Student: What surface of the target, a Pseudomonas phage tail assembly protein, does this nanobody cover?

Target: MPQDINKIPEWLTITADSATIKLSKIVKVNQIETDQLTMRSPTVREVRAATKAAPDDEEQSEMILFASLTDAGQNDLGELSVRDYKRLQAAYFRLVREDRV

Starting nanobody: DVQLVESGGGLVQAGGSLRLSCAASGFTDKLDIDYWGRQAPGKGREWVSGIAGSRSFTAYASSVKGRFTISRDNAKNTLYLQMNNLKPEDTALYYCARYVISEGVKTYWGQGTQVTVSS

The two are predicted to dock like this:
Amino acid sequence: MPQDINKIPEWLTITADSATIKLSKIVKVNQIETDQLTMRSPTVREVRAATKAAPDDEEQSEMILFASLTDAGQNDLGELSVRDYKRLQAAYFRLVREDRV
Amino acid sequence: DVQLVESGGGLVQAGGSLRLSCAASGFTDKLDIDYWGRQAPGKGREWVSGIAGSRSFTAYASSVKGRFTISRDNAKNTLYLQMNNLKPEDTALYYCARYVISEGVKTYWGQGTQVTVSS
Repeated sequence: MPQDINKIPEWLTITADSATIKLSKIVKVNQIETDQLTMRSPTVREVRAATKAAPDDEEQSEMILFASLTDAGQNDLGELSVRDYKRLQAAYFRLVREDRV
Repeated sequence: DVQLVESGGGLVQAGGSLRLSCAASGFTDKLDIDYWGRQAPGKGREWVSGIAGSRSFTAYASSVKGRFTISRDNAKNTLYLQMNNLKPEDTALYYCARYVISEGVKTYWGQGTQVTVSS
């Protein structure tokens, strides 16, 4: 479902430096069962590194970046439901978007 | 040389539809964020809709959600805004923008295209 930028979903907590994402179900990340992930705000260096790591594959660049920002493995993120992966995308967008138009 | 050029604006009756296009030339970073903003005469700028990441993640201002649809054709490097059920309060100069994060956070702007919705 497309995001309403004027409303913060109940499953998302945003600070200046990070986002905490409540997942729709318990998953295993780094061999630990969890129902949430924390995503750091990216640095320019991190975005550049992910872009260069897979310059011809948008999905892979994003996965690389998200794995780094959540301190998770790419395989772990690949096993998330589509619903939960979209929650990570929403968190990322809100962390990096320009507040001013 | 990055350039953003909007088109598709015009005069339309309330309830009508328009499709805006934003043609980008030059570099397209895959992790950039594309968005549409608007500015009505004598008013501040309003964020309208954004699309980000590798795929179909989209977000909308409450005022347009359900009526406007943002999309992107990566092969043509073109951003679209489909506007349905237009209202007089949607009258504004619409512009596209791109946040380029990987090169130190730089925003590129288009010149805008006018949308006027008559009652």

Tutor: It covers a helical face of mixed hydrophobic and charged residues, plus both terminal loops. Every structure and binding outcome here is computed, not measured. Numbering runs sequentially along each chain rather than by antibody convention.

Student: Does Lys30Ile + Leu31Ile + Arg55Asn improve predicted binding?

Tutor: No, it regresses. Originally, CDR1's Lys30 meets target Glu58, and Leu31 meets target Val47, Ser61 and Glu62. The variant cannot be placed reliably, leaving the cause unclear.

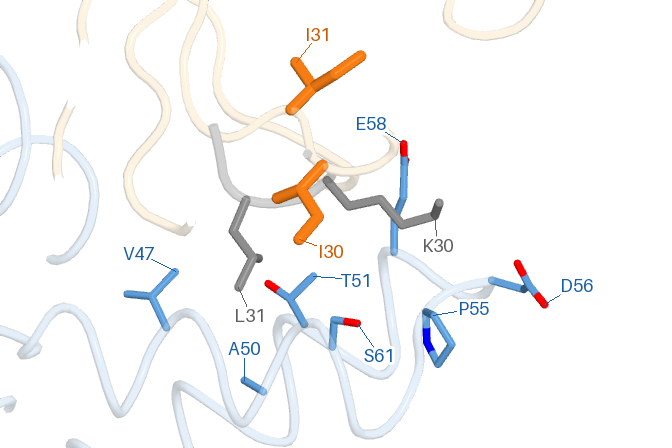
Leu31Ile and Lys30Ile overlaid on the earlier pose near target Val47 and Glu58, with old side chains gray, new ones orange and target residues blue. In every panel, a dashed line is a polar contact in that particular model; some don't hold up in repeat predictions, and the text doesn't count them.

Student: Which should bind more tightly, Ile51Phe + Tyr99Phe + Ser102Thr or the baseline, our best design so far?

Tutor: Neither; they look equivalent. CDR3's residue 99 trades target Arg97 and Glu98 for Val96, while binder Tyr35 picks up the abandoned pair, perhaps compensating.

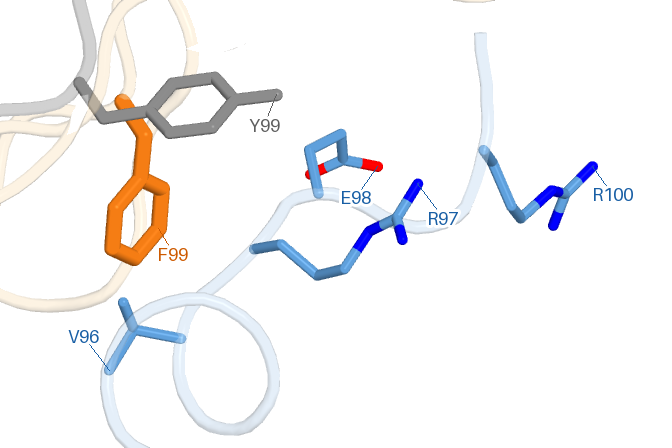
Tyr99Phe beside target Val96, Arg97 and Glu98.

Student: If built, would Leu31Asp + Ile51Val + Ser102Gly beat the baseline?

Tutor: Probably not; it is predicted to fall short. No dependable pose emerges, but aspartate at 31 plausibly suits neither the target's hydrophobic Val47 nor its acidic Glu62.

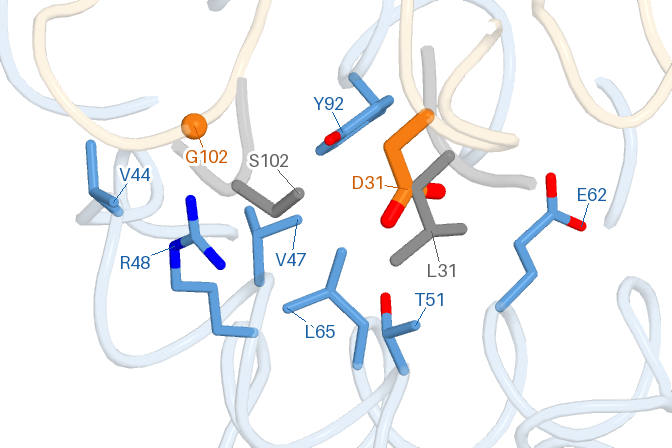
Leu31Asp and Ser102Gly with target Val47, Arg48 and Glu62.

Student: Is Asp29Ser + Lys30Ser + Ser54Gly an improvement?

Tutor: No, modelled binding is about level. Ser30 keeps lysine's contact with target Glu58 and hydrogen-bonds to its backbone, possibly offsetting CDR2's lost packing against target Glu59.

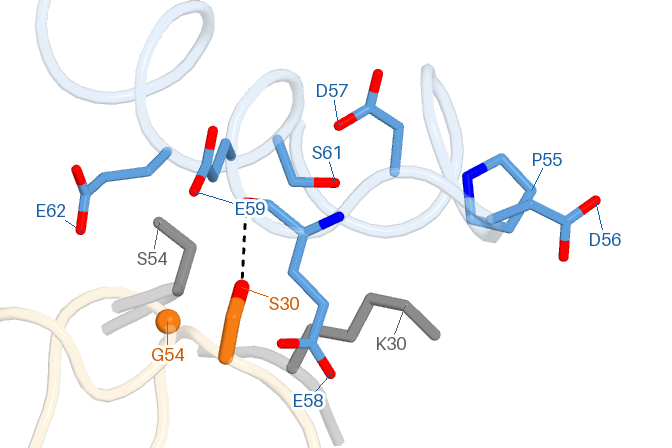
Lys30Ser and Ser54Gly near target Glu58 and Glu59.

Student: Which binds more tightly, Ala52Leu + Ser102Gly + Glu103Ser or the baseline?

Tutor: The variant, by prediction, so it becomes the baseline. In CDR2, Ala52 reaches only target Phe93; leucine also reaches Gln89 and Tyr92, plausibly filling space beside the rings. CDR3's Gly102 retains the backbone hydrogen bond to target Arg48. The trial doesn't separate the mutations' contributions.

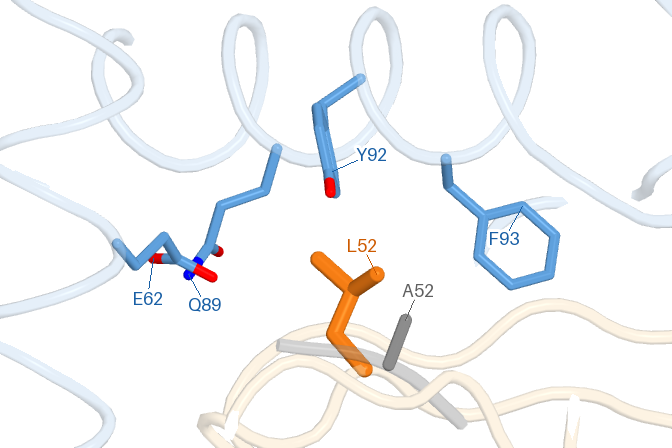
Ala52Leu among target Gln89, Tyr92 and Phe93.

Student: Would Ser54Gly + Thr58Asn + Gly102Leu outdo that baseline?

Tutor: Probably not; it ranks lower. Leu102 adds packing against target Val47, Arg48 and Thr51, but CDR2 loses hydrogen bonds from Ser54 to target Glu62 and Ser56 to target Gln89, which may matter more.

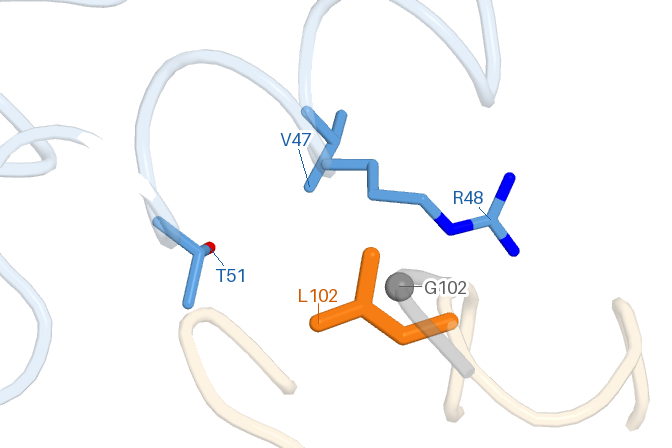
Gly102Leu beside target Val47, Arg48 and Thr51.

Student: Does Gly50Ser + Ser54Asp + Ser56Asp improve binding?

Tutor: No, a large regression is predicted. The mutations replace both of those hydrogen-bonding serines. Without a trustworthy pose, repulsion between binder Asp54 and target Glu62 is only a suspicion.

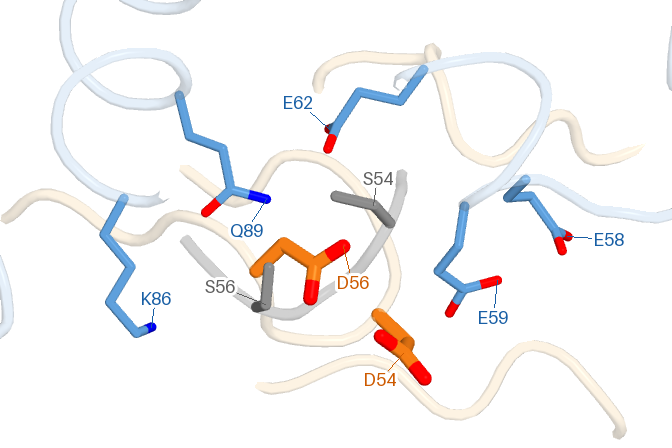
Ser56Asp and Ser54Asp overlaid on the earlier pose near target Glu62 and Gln89.

Student: How does Tyr35Lys + Phe57Tyr + Ile101Val compare with the baseline?

Tutor: The baseline is expected to bind more tightly. CDR2's Tyr57 keeps phenylalanine's partners, but Lys35 gives up target Glu98, and the shorter valine in CDR3 loses target Val44. Reduced packing may be responsible.

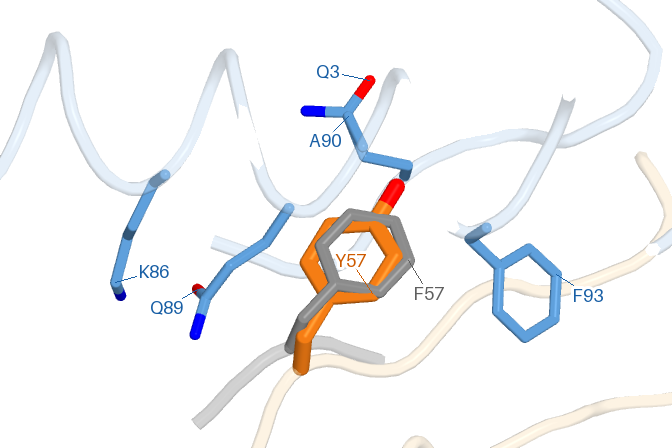
Phe57Tyr against target Gln3, Gln89, Ala90 and Phe93.

Student: Would Ile33Val + Leu52Tyr + Tyr99Trp win if built?

Tutor: Probably not; it falls behind. CDR1's Val33 no longer reaches target Val96. Tyr52 hydrogen-bonds to target Glu62, but binder Ser54 loses that bond, suggesting an exchange rather than a gain.

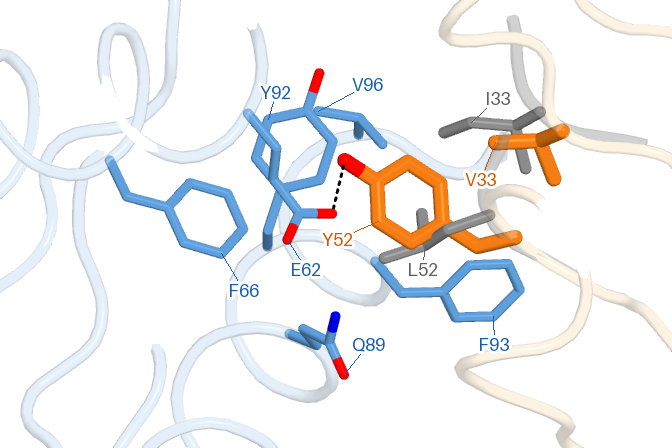
Leu52Tyr and Ile33Val with target Glu62, Phe93 and Val96.

Student: Is Leu52Asn + Arg55Asn + Thr58Ser a step forward?

Tutor: No, predicted binding weakens. Asn52 swaps leucine's packing for a hydrogen bond to target Glu62, and CDR2 loses Arg55's salt bridge with target Glu59. Either could hurt. Ser58 preserves the backbone pairing with target Gln3.

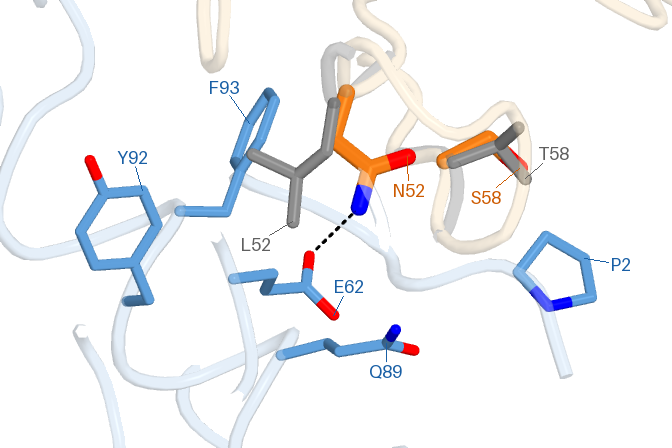
Leu52Asn and Thr58Ser with target Pro2, Glu62 and Phe93.

Student: Which is favored, Lys30Tyr + Thr107Met or the baseline?

Tutor: Neither, so the baseline stays. Tyr30 adds hydrogen bonds to target Asp56, while CDR3's Met107 replaces a hydrogen bond to target Glu98 with packing. The effects may cancel.

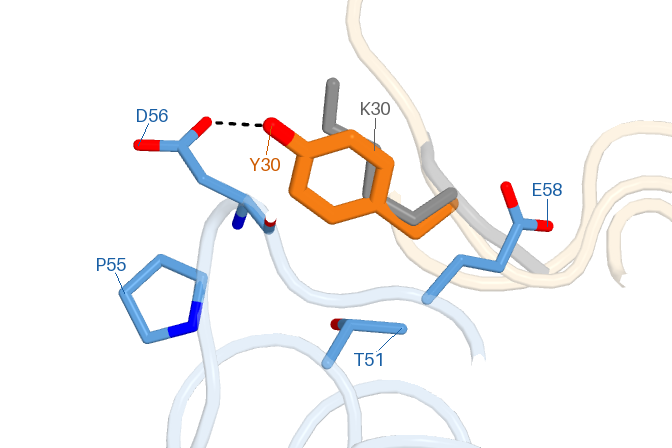
Lys30Tyr near target Thr51, Pro55, Asp56 and Glu58.

Student: Would Tyr35Ile + Gly50Tyr + Phe57Met beat the baseline?

Tutor: Probably not; weaker binding is expected. Ile35 and Tyr50 both settle against target Phe93, but binder Trp47 and residue 57 lose it. Flexible methionine may be a poor substitute for phenylalanine's flat ring.

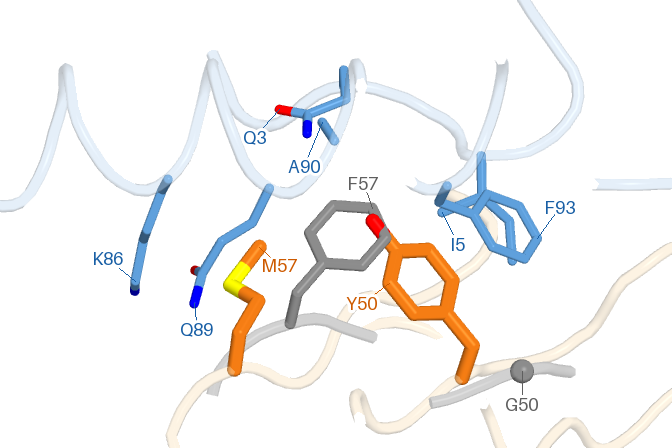
Phe57Met and Gly50Tyr around target Ile5, Gln89 and Phe93.

Student: Does Tyr99Arg + Thr107Tyr improve binding?

Tutor: Yes, in the prediction, and both mutations carry forward. Where Tyr99 only grazes target Val96, arginine rests against it and hydrogen-bonds to its backbone. Tyr107 lies against target Glu98, replacing threonine's hydrogen bond. Positive charge may also suit the acidic residues nearby.

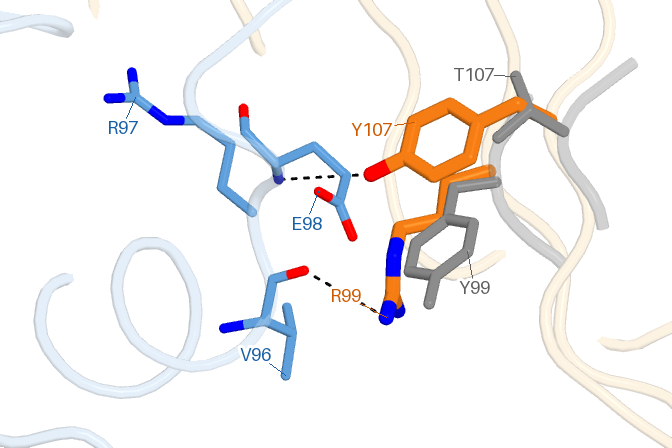
Thr107Tyr and Tyr99Arg beside target Val96, Arg97 and Glu98.

Student: Between Tyr35Asn + Ile51Val + Gly53Asn and this baseline, which binds more tightly?

Tutor: The variant is predicted to, and takes over as baseline. CDR1's residue 35 moves from target Phe93 and Arg97 to the terminal Val101, which binder Tyr107 now also touches. Asn53 supplies a side chain against target Glu58, which glycine hardly reaches. Both changes in packing might contribute.

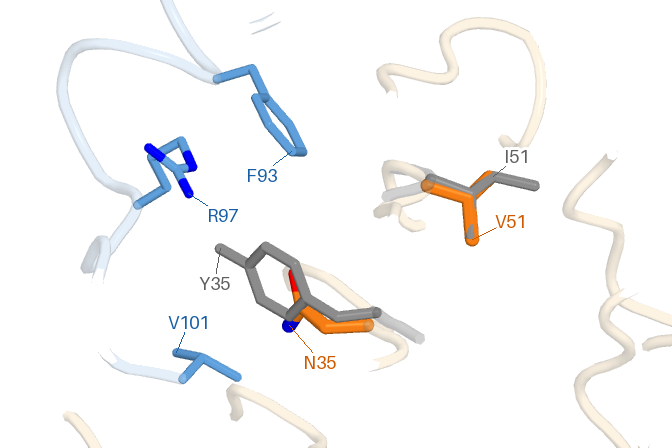
Tyr35Asn and Ile51Val with target Phe93, Arg97 and Val101.

Student: Would Asn35Tyr + Asn53Gly + Tyr107Thr come out ahead?

Tutor: Probably not; it ranks far lower. Binder residues 35 and 107 both release target Val101, and Gly53 scarcely meets target Glu58. Threonine's restored hydrogen bond to target Glu98 apparently cannot compensate.

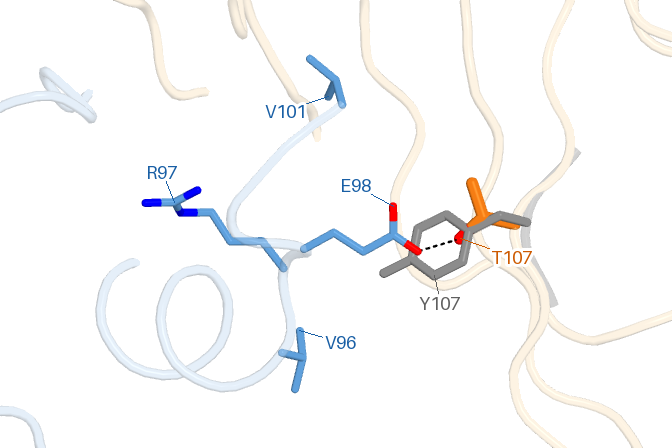
Tyr107Thr near target Glu98 and Val101.

Student: Is Asn35Tyr + Asn53Gly alone an improvement?

Tutor: No, predicted binding declines. The asparagines' contacts with target Val101 and Glu58 fade again, suggesting that at least one matters. The drop is smaller than in the previous trial, which differs only at 107, so tyrosine appears to help there.

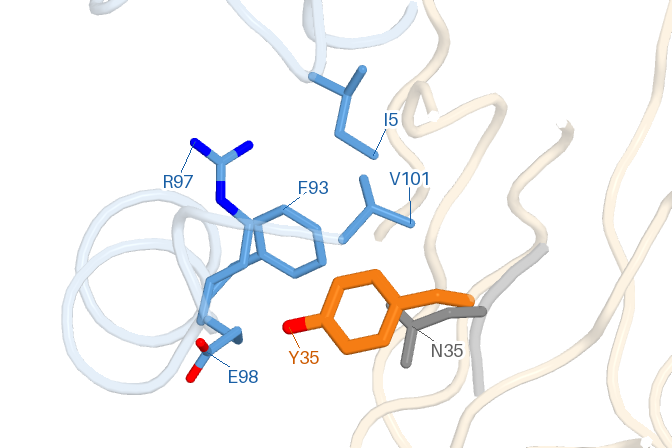
Asn35Tyr among target Phe93, Arg97 and Val101.

Student: Which should bind better, Lys30His + Asp32Trp + Thr58Ser or the baseline?

Tutor: The baseline, as modelled. His30 gains hydrogen bonds to the backbone of target Ala54 and Pro55, but Trp32 forfeits aspartate's hydrogen bond to target Tyr92. Binder Ser54 also loses target Glu62, and these losses may outweigh the gains.

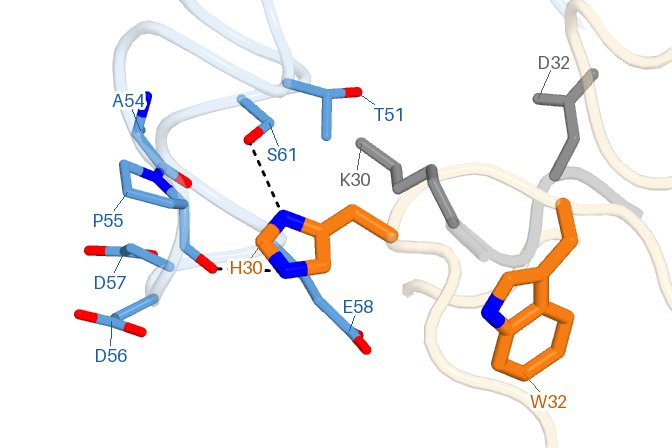
Lys30His and Asp32Trp near target Pro55 and Glu58, with the old binder overlaid on the new pose.

Student: Which design ranks highest overall?

Tutor: The one carrying Tyr35Asn + Ile51Val + Ala52Leu + Gly53Asn + Tyr99Arg + Ser102Gly + Glu103Ser + Thr107Tyr. Its predicted binding is far better than the start's, with moderate confidence in the interface.

Its sequence: DVQLVESGGGLVQAGGSLRLSCAASGFTDKLDIDNWGRQAPGKGREWVSGVLNSRSFTAYASSVKGRFTISRDNAKNTLYLQMNNLKPEDTALYYCARRVIGSGVKYYWGQGTQVTVSS

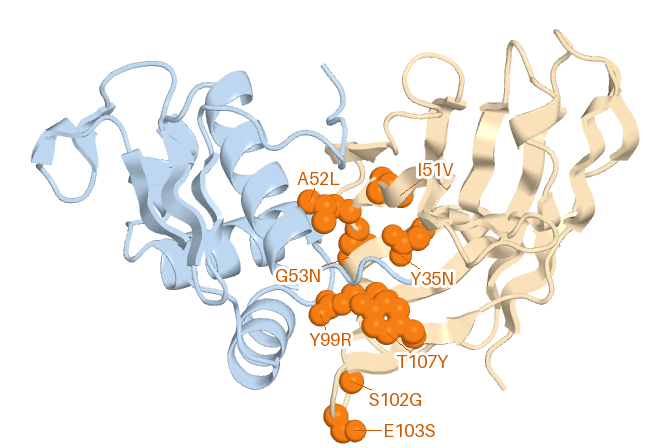
The final complex, with the target pale blue, the binder pale orange and side chains differing from the start as orange spheres.

Student: What does this target want from a binder?

Tutor: The predictions favor hydrophobic packing around target Phe93, from binder Ile33, Trp47, Leu52 and Phe57. Binder residues 58 and 60 pair with the target's N-terminal backbone, a contact that survives different side chains at 58.

Around that core, they favor small polar groups: Asp32, Asn53, Ser54 and Ser56, facing target Tyr92, Glu58, Glu62 and Gln89 respectively. Along the target's C-terminal end, they favor binder Asn35, a long hydrogen-bond donor in Arg99, and an aromatic Tyr107.

They disfavor variants with aspartate at binder positions 31, 54 and 56, polar replacements for Leu52, bulk at 32 or 50, or shortened Ile33 or Ile101. Because mutations come in groups, most of these preferences are inferences; tyrosine over threonine at 107 has the most direct support.